Editing an antibody Fv against a Collinsella SCP-2 protein

The target was an SCP-2 sterol transfer family protein from Collinsella: MRELFDARAVLFQSEDEGESLCIECAATREGGLAVLQESDGPLTLWCFEESPHRIETEVAPEDMGALLVHFRADNAGMLPAMLRMRFTGHESGQRIRRMLRGLQVPYRVYENAPVR

The starting binder was an antibody Fv: VH: EVQLQESGPSLVKPSQTLSLTCSVTGDSVTNHVWSWIRKFPGNKLEYMGYINSSGSTGYHPSLKSRISITRDTSKNQYYLQLNSVTTEDTATYYCASIKYGVWGAGTTVTVSS VL: DIVLTQSPATLSVTPGDSVSLSCRASQSDGAEIHWYQQKSHESPRLLIKYTSTLESGIPSRFSGSGSGTDFTLSINSVETEDFGMYFCQQNDRPLLTFGGGTKLEIK

In silico complex, binder last:
């Protein structure tokens, strides 16, 4: 289990007739960023051939520079609240990855990896 | 170690039913989501549908009225049935699990008079 | 549904060339692309997931990028084993779909 700092936010959460989706983000203890998407249900099964399904997007501490400059944030801990202001829909995970690519910020994606 | 092998006729007449079998070795047909995917002449791929571990199915909306995916756990096989075929159903048919990265070698089915 | 349009349909190159394959998505928000390789008489193999994450075991000469609705698979210094078909694929909610493919062939 990743040790929780105050620096986390839920970006989107829904539950509707057997389909659930939760997207959240957090600063990591090392000064990076993690975005976690978890879903369960028939649509999840159709899209991923797996349900429940977990997608984790990670930006390493050494890659955070351009992202912090973009948000004018002093550190990674400020980012979850700022991201929640701008990314509030069911596609928040994908849209954050699109932003990272536009800023040329490297990221890594893990699917149903061991919980960290 | 998981292997998938398609079998069935290579020629089907229009308006008939296309029936294909996928034989699963190295794992149980009840352990994963198993799917059918087809590749048309021109190299377009279409995800046709799946059967999950509980036996529930999901189908591509354009095929929903004429597709059926079933399984036989005692033979460790799952099946595709596509009714009322036309020449536009001519394709190479694959059984697969995309999540686990396993695909059969594919079987080419021609729909022709 | 998200429609994926791949170009060119065929790309003829000499081993050692560097190439870029294009995939365009019909929608800009939320679009994300995975790339598959399919060699003759083989099943597809996943190369790149989520636009730019290289799958384990795939050579580093493969890379992926995307801007807006335009996504690119790049191969730096094509090797003889790289010839075959390349497909882009999306699995955003709700529907898993594939692009029409690009054939990479020897010149």

The site included a helix carrying the hydrophobic L45, W46 and C47, followed by an acidic loop at E49 and E50. The heavy chain met this part, while the light chain also reached a helix bearing R97, R98 and R101 and the stretch from Y107 to E111. Binder residues carry H: or L: for the heavy or light chain and are numbered sequentially along each, not by an antibody scheme. Target residues have no prefix. All structures and binding effects here, however plausible, were computed rather than measured.

Each round edited the best design so far, called the reference. Round 1 tried H:S35K + L:D29S, and the predicted verdict was weaker binding. H:K35 replaced a hydrogen bond to E49 with a salt bridge, while L:S29 gave up both a salt bridge to R95 and an awkward closeness of like charges at E91. The pose shifted, costing H:Y47 and H:Y50 their packing on W46, which may have outweighed the new charge pair.

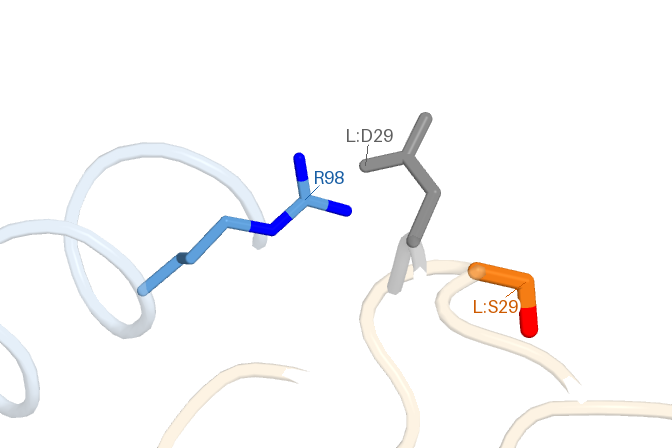
L:D29S near R98, with the old binder laid onto the new pose, the old side chain in gray, the new one in orange and the target in blue. Throughout, dashed lines are the polar contacts of just the one model drawn; the description keeps to bonds found in a majority of the models.

Round 2 flagged H:S97R + H:I98Y + L:S28E as probably looser than the reference in the prediction. H:S97 had sat at the edge of E49, and the backbones of H:I98 and L:S28 had hydrogen bonded to E49 and R98, respectively. The variant could not be placed reliably, so crowding near E49 is only a guess.

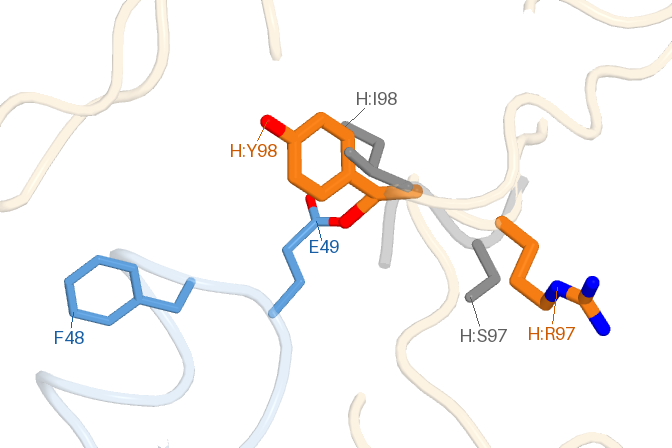
H:I98Y and H:S97R beside F48 and E49.

As a variant of the reference, round 3's L:D29T + L:G30V + L:R93G was a far weaker predicted binder. It removed the side chains that paired with R95 and E19 and rested on C47, and put a branched valine in place of a flexible glycine near E91 and Q94. No dependable pose emerged to show which change mattered.

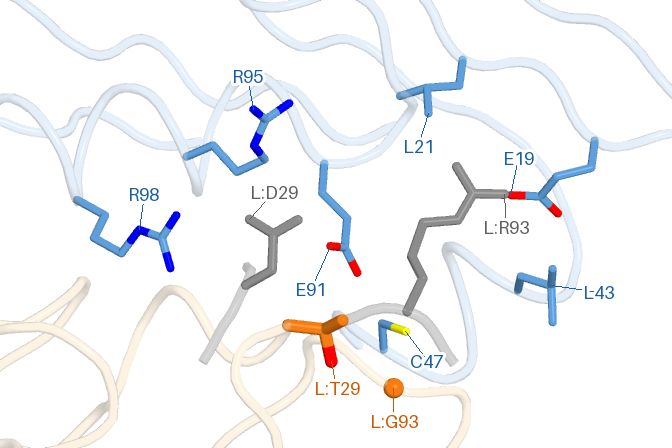
L:R93G and L:D29T laid onto the earlier pose, with E19, C47, E91 and R95.

Round 4 brought L:T53L, and the computed verdict was stronger binding. Threonine had only skimmed Y107, R108 and V109, whereas leucine settled against Y107 and V109. Closer contact with these nonpolar side chains probably made up for L:Y50 losing its packing on I55 and its backbone hydrogen bond to Y107. This design became the reference.

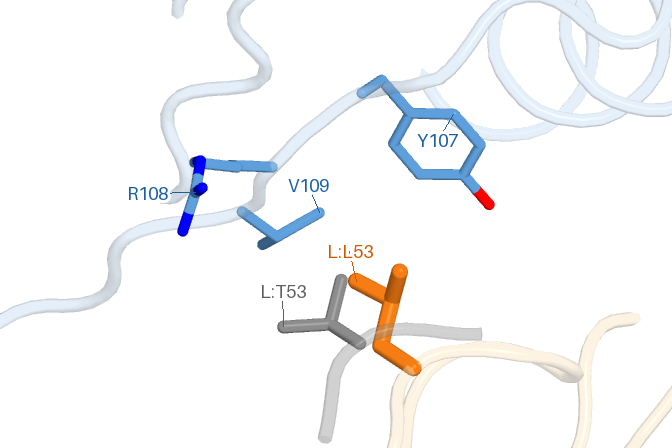
L:T53L alongside Y107, R108 and V109.

Round 5 flagged H:K99Y + L:T51D, with binding expected to be far looser. H:K99 had formed a salt bridge with E50 and hydrogen bonds involving E49 and N112, while L:T51 had leaned on R101. The variant's pose was too uncertain to read, but taking a positive charge away from the acidic loop is a plausible cause.

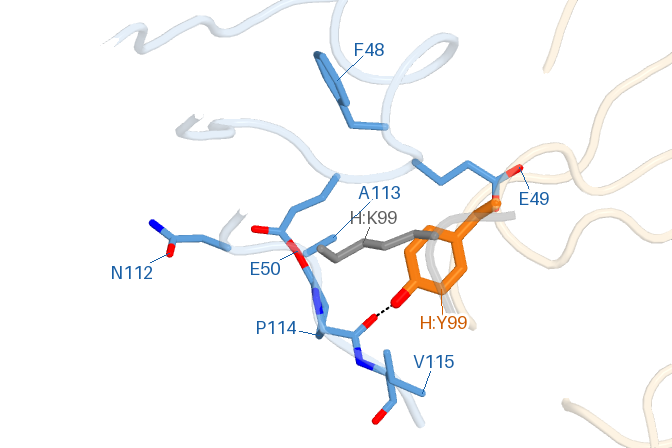
H:K99Y with E49, E50, N112 and P114.

In round 6, L:R93K made about as effective a predicted binder as the reference. By now the arginine only grazed C47 and E91, and lysine likewise grazed C47. Keeping the charge at a lightly engaged position apparently changed little, and the edit was not kept.

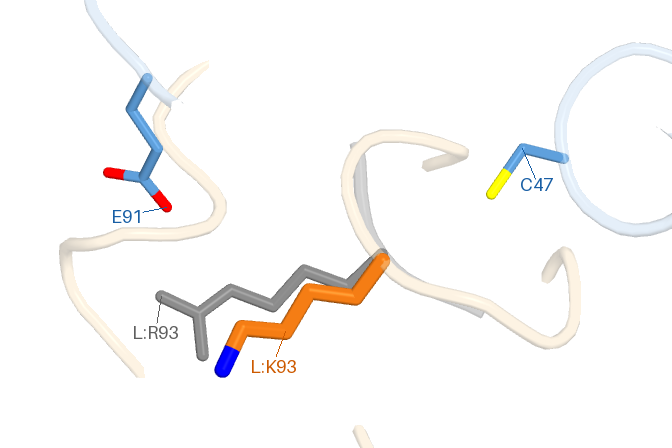
L:R93K near C47 and E91.

The change in round 7 was H:I98R + L:L53T + L:L95F, predicted to be strongly destabilizing for binding. H:R98 engaged F48 where isoleucine had held E49, and H:K99 also lost its backbone hydrogen bond to E49. L:T53 exchanged leucine's packing for a hydrogen bond to the V109 backbone, and L:F95 stayed against W46. The loosened hold on E49 is a likely culprit, though the edits were not separated.

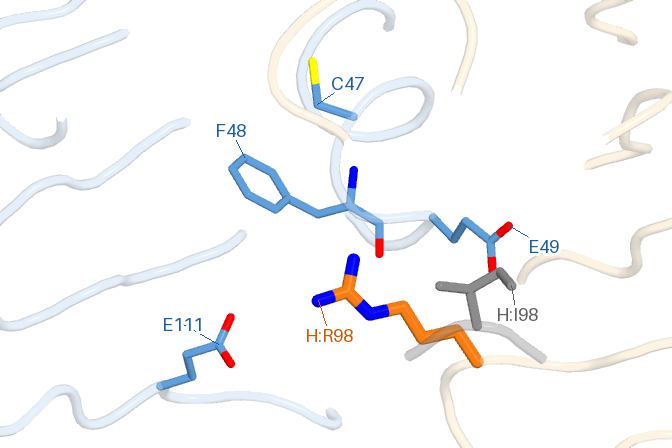
H:I98R with C47, F48, E49 and E111.

Round 8 flagged H:N52S + H:K99R + L:E32D as probably tighter in the prediction. H:S52 packed against L45, which asparagine had hardly reached. H:R99 kept the salt bridge to E50 and the backbone bond to E49, adding packing on E49 while letting go of N112 and P114. The shorter L:D32 still paired with R97 and R101, and nearby L:D29 gained a salt bridge to R98 as L:S28 lost its bond there. Together the edits seem to have refined the fit while preserving the charges, and all three entered the reference.

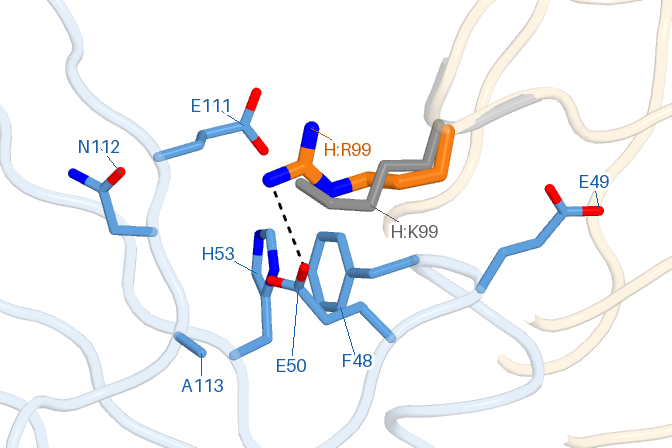
H:K99R among F48, E49, E50 and N112.

As a variant of this new reference, round 9's L:P94S was modelled to bind about equally well. Proline and serine both lay at the fringe of L43, W46 and C47, suggesting that neither side chain contributed much. The proline stayed.

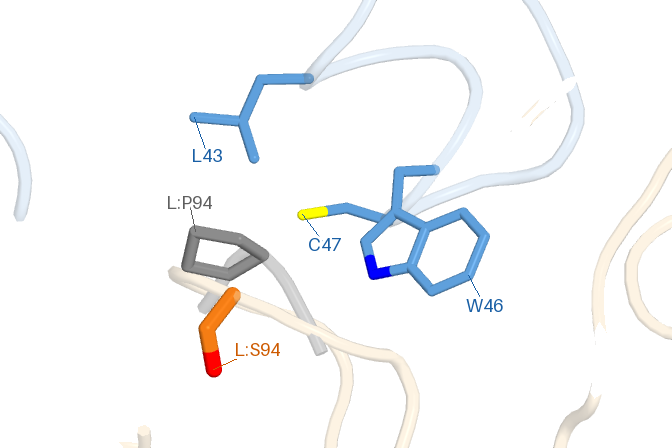
L:P94S next to L43, W46 and C47.

Round 10 tried H:G58I, and the predicted verdict was weaker binding. Glycine had scarcely met W46, while isoleucine packed against both P42 and W46. Elsewhere, L:D29 came close to the similarly charged E91, but that had also happened without penalty in round 9. The contacts do not readily explain the loss.

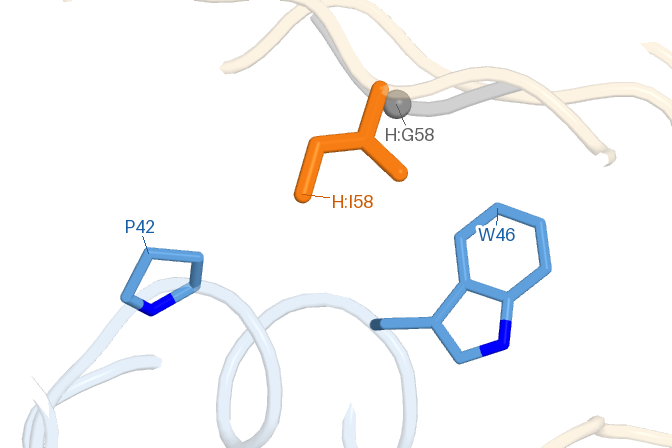
H:G58I beside P42 and W46.

Round 11 flagged H:I98R + H:R99K + L:D92G, computed to be far looser than the reference. H:R98 preserved isoleucine's contacts with E49, but H:K99 hardly reached E49 or E50, and L:G92 gave up packing on Q94. Contacts with Y107 also fell away. Lysine had engaged the acidic loop well in earlier designs, so the trouble probably lay in the combination.

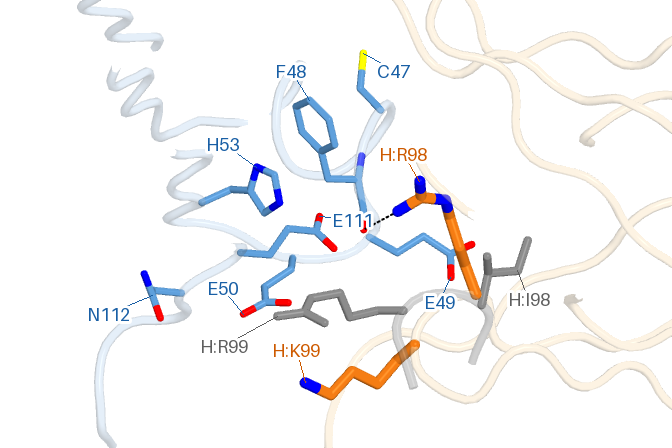
H:R99K and H:I98R with F48, E49 and E50.

In round 12, H:G58Q + L:P94S gave a predicted binder on a par with the reference. Glutamine added a hydrogen bond to the P42 backbone and packing on W46, while L:S94 again stayed at the margin. Extra contact from the H:G58 position had once more brought no gain, and neither edit was kept.

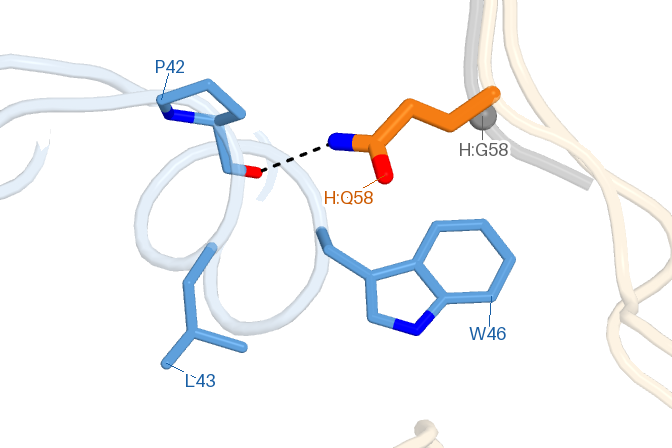
H:G58Q near P42, L43 and W46.

The change in round 13 was H:S97R + L:Y50F + L:T51Q, predicted to destabilize binding. L:F50 kept the ring's packing but lost tyrosine's hydrogen bonds to E111 and Y107, while L:Q51 made its own to Y107. H:R97 bonded to the E49 backbone, yet H:Y47 lost hold of E49. The new polar contacts apparently did not repay the ones displaced.

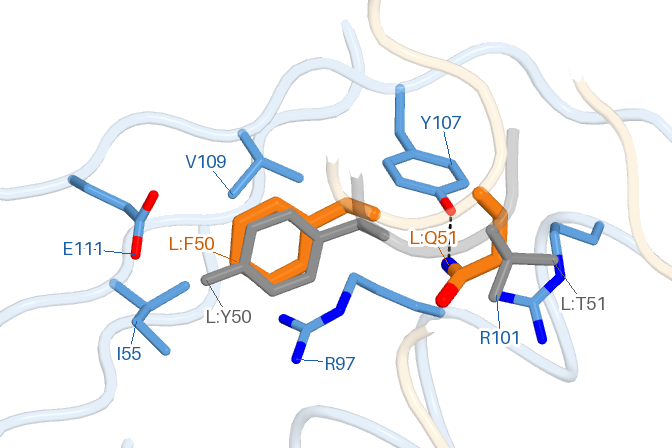
L:Y50F and L:T51Q with I55, R97, R101, Y107, V109 and E111.

Round 14 flagged L:L53T + L:L96H, with binding expected to be tighter. L:L96 had only brushed W46 and C47, whereas histidine packed against W46 and hydrogen bonded to its backbone, as a ring with polar nitrogens can. L:T53 gave up packing on Y107 and R108 but kept V109 and bonded to its backbone, and the L:A31 backbone picked up R101. Since the threonine undid round 4's edit, histidine is the tempting explanation, but it was never tested alone. Both edits were carried forward.

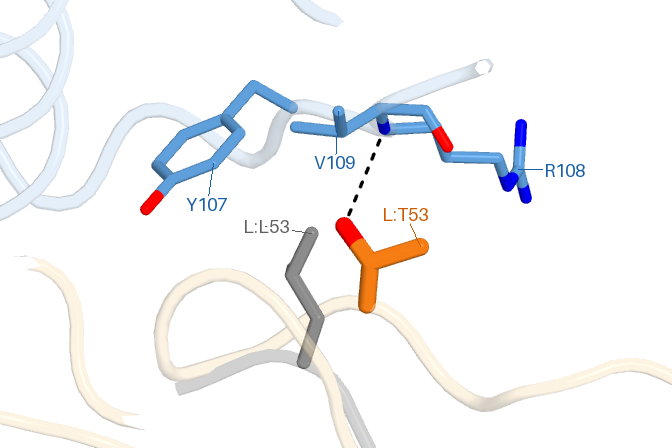
L:L53T alongside Y107, R108 and V109.

As a variant of that reference, round 15's H:R99I + L:S52N was a far weaker predicted binder. Isoleucine lay against E49 and E50 without arginine's salt bridge or backbone hydrogen bond. L:N52, like the serine, hardly met Y107, but its neighbors L:Y50 and L:T53 lost hydrogen bonds to Y107 and V109. As in round 5, the result suggests that bulk cannot replace positive charge beside E50.

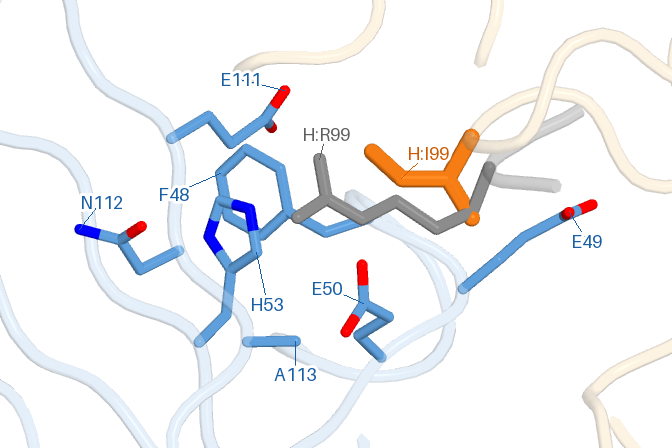
H:R99I among F48, E49, E50 and E111.

Round 16 brought H:S97N + H:Y100Q + L:Y50N, and the computed verdict was much weaker binding. H:S97 and H:Y100 had made little or no steady contact, while L:Y50 had spread across I55, R97, V109 and E111. A small amide would struggle to cover that surface, though no trustworthy pose was available to confirm it.

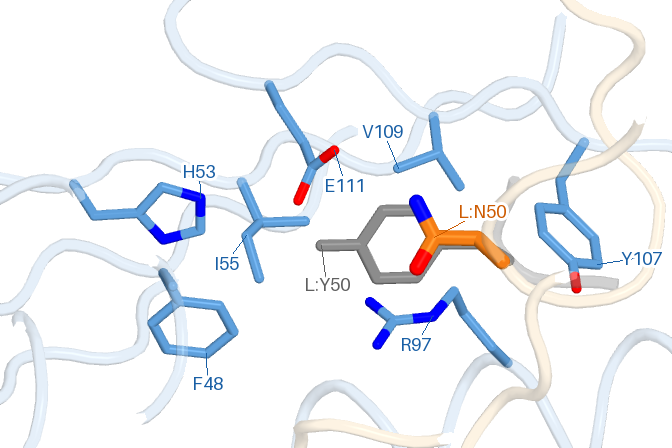
L:Y50N with I55, R97, Y107, V109 and E111.

Round 17 flagged H:I98R + H:Y100L as probably looser in the prediction. H:R98 kept the E49 contacts and added a hydrogen bond to the C47 backbone, and H:L100 was no more engaged than the tyrosine. However, H:R99 lost its backbone bond to E49 and L:R93 its salt bridge to E91, so the cost may have been indirect.

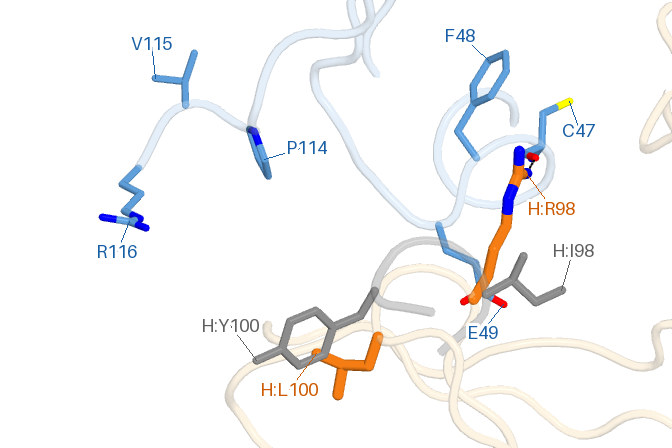
H:I98R and H:Y100L with C47, F48, E49 and P114.

The best design overall was the one from round 14, predicted to bind far better than the start and modelled with a confident interface. Its net edits were H:N52S + H:K99R + L:E32D + L:L96H.

Its sequence was: VH: EVQLQESGPSLVKPSQTLSLTCSVTGDSVTNHVWSWIRKFPGNKLEYMGYISSSGSTGYHPSLKSRISITRDTSKNQYYLQLNSVTTEDTATYYCASIRYGVWGAGTTVTVSS VL: DIVLTQSPATLSVTPGDSVSLSCRASQSDGADIHWYQQKSHESPRLLIKYTSTLESGIPSRFSGSGSGTDFTLSINSVETEDFGMYFCQQNDRPLHTFGGGTKLEIK

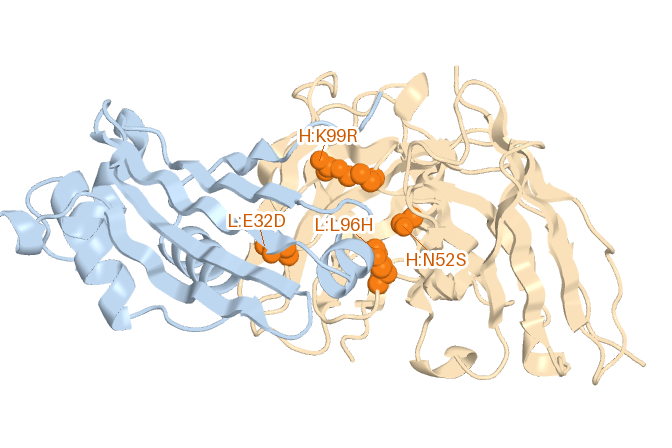
The final complex, with the target in pale blue, the binder in pale orange and the side chains that differ from the start as orange spheres.

Against this target, the predictions favor a binder that answers both charged patches. At the acidic loop, that means a positive side chain such as H:R99 beside E50, with E49 held by the hydroxyl-bearing H:S35 and H:Y47 and the backbones of H:I98 and H:R99. At the basic helix, it means an acid such as L:D32 facing R97 and R101. They also favor rings and compact side chains around L45 and W46, supplied by H:Y47, H:Y50, H:S52, L:L95 and L:H96. Along the target's strands, they favor the ring and hydroxyl of L:Y50, with a neighbor such as L:T53 or L:L53 resting on V109.

The warnings come mostly from combined edits, so they are tentative. The predictions disfavor an uncharged replacement for H:R99, the loss of tyrosine at L:Y50, and long or bulky side chains in place of H:S35, H:S97 or H:I98, even positive ones that look well suited to E49. Building out from H:G58 gave no predicted benefit either. They favor preserving the hydrogen bonds around E49 over adding new contacts at their expense.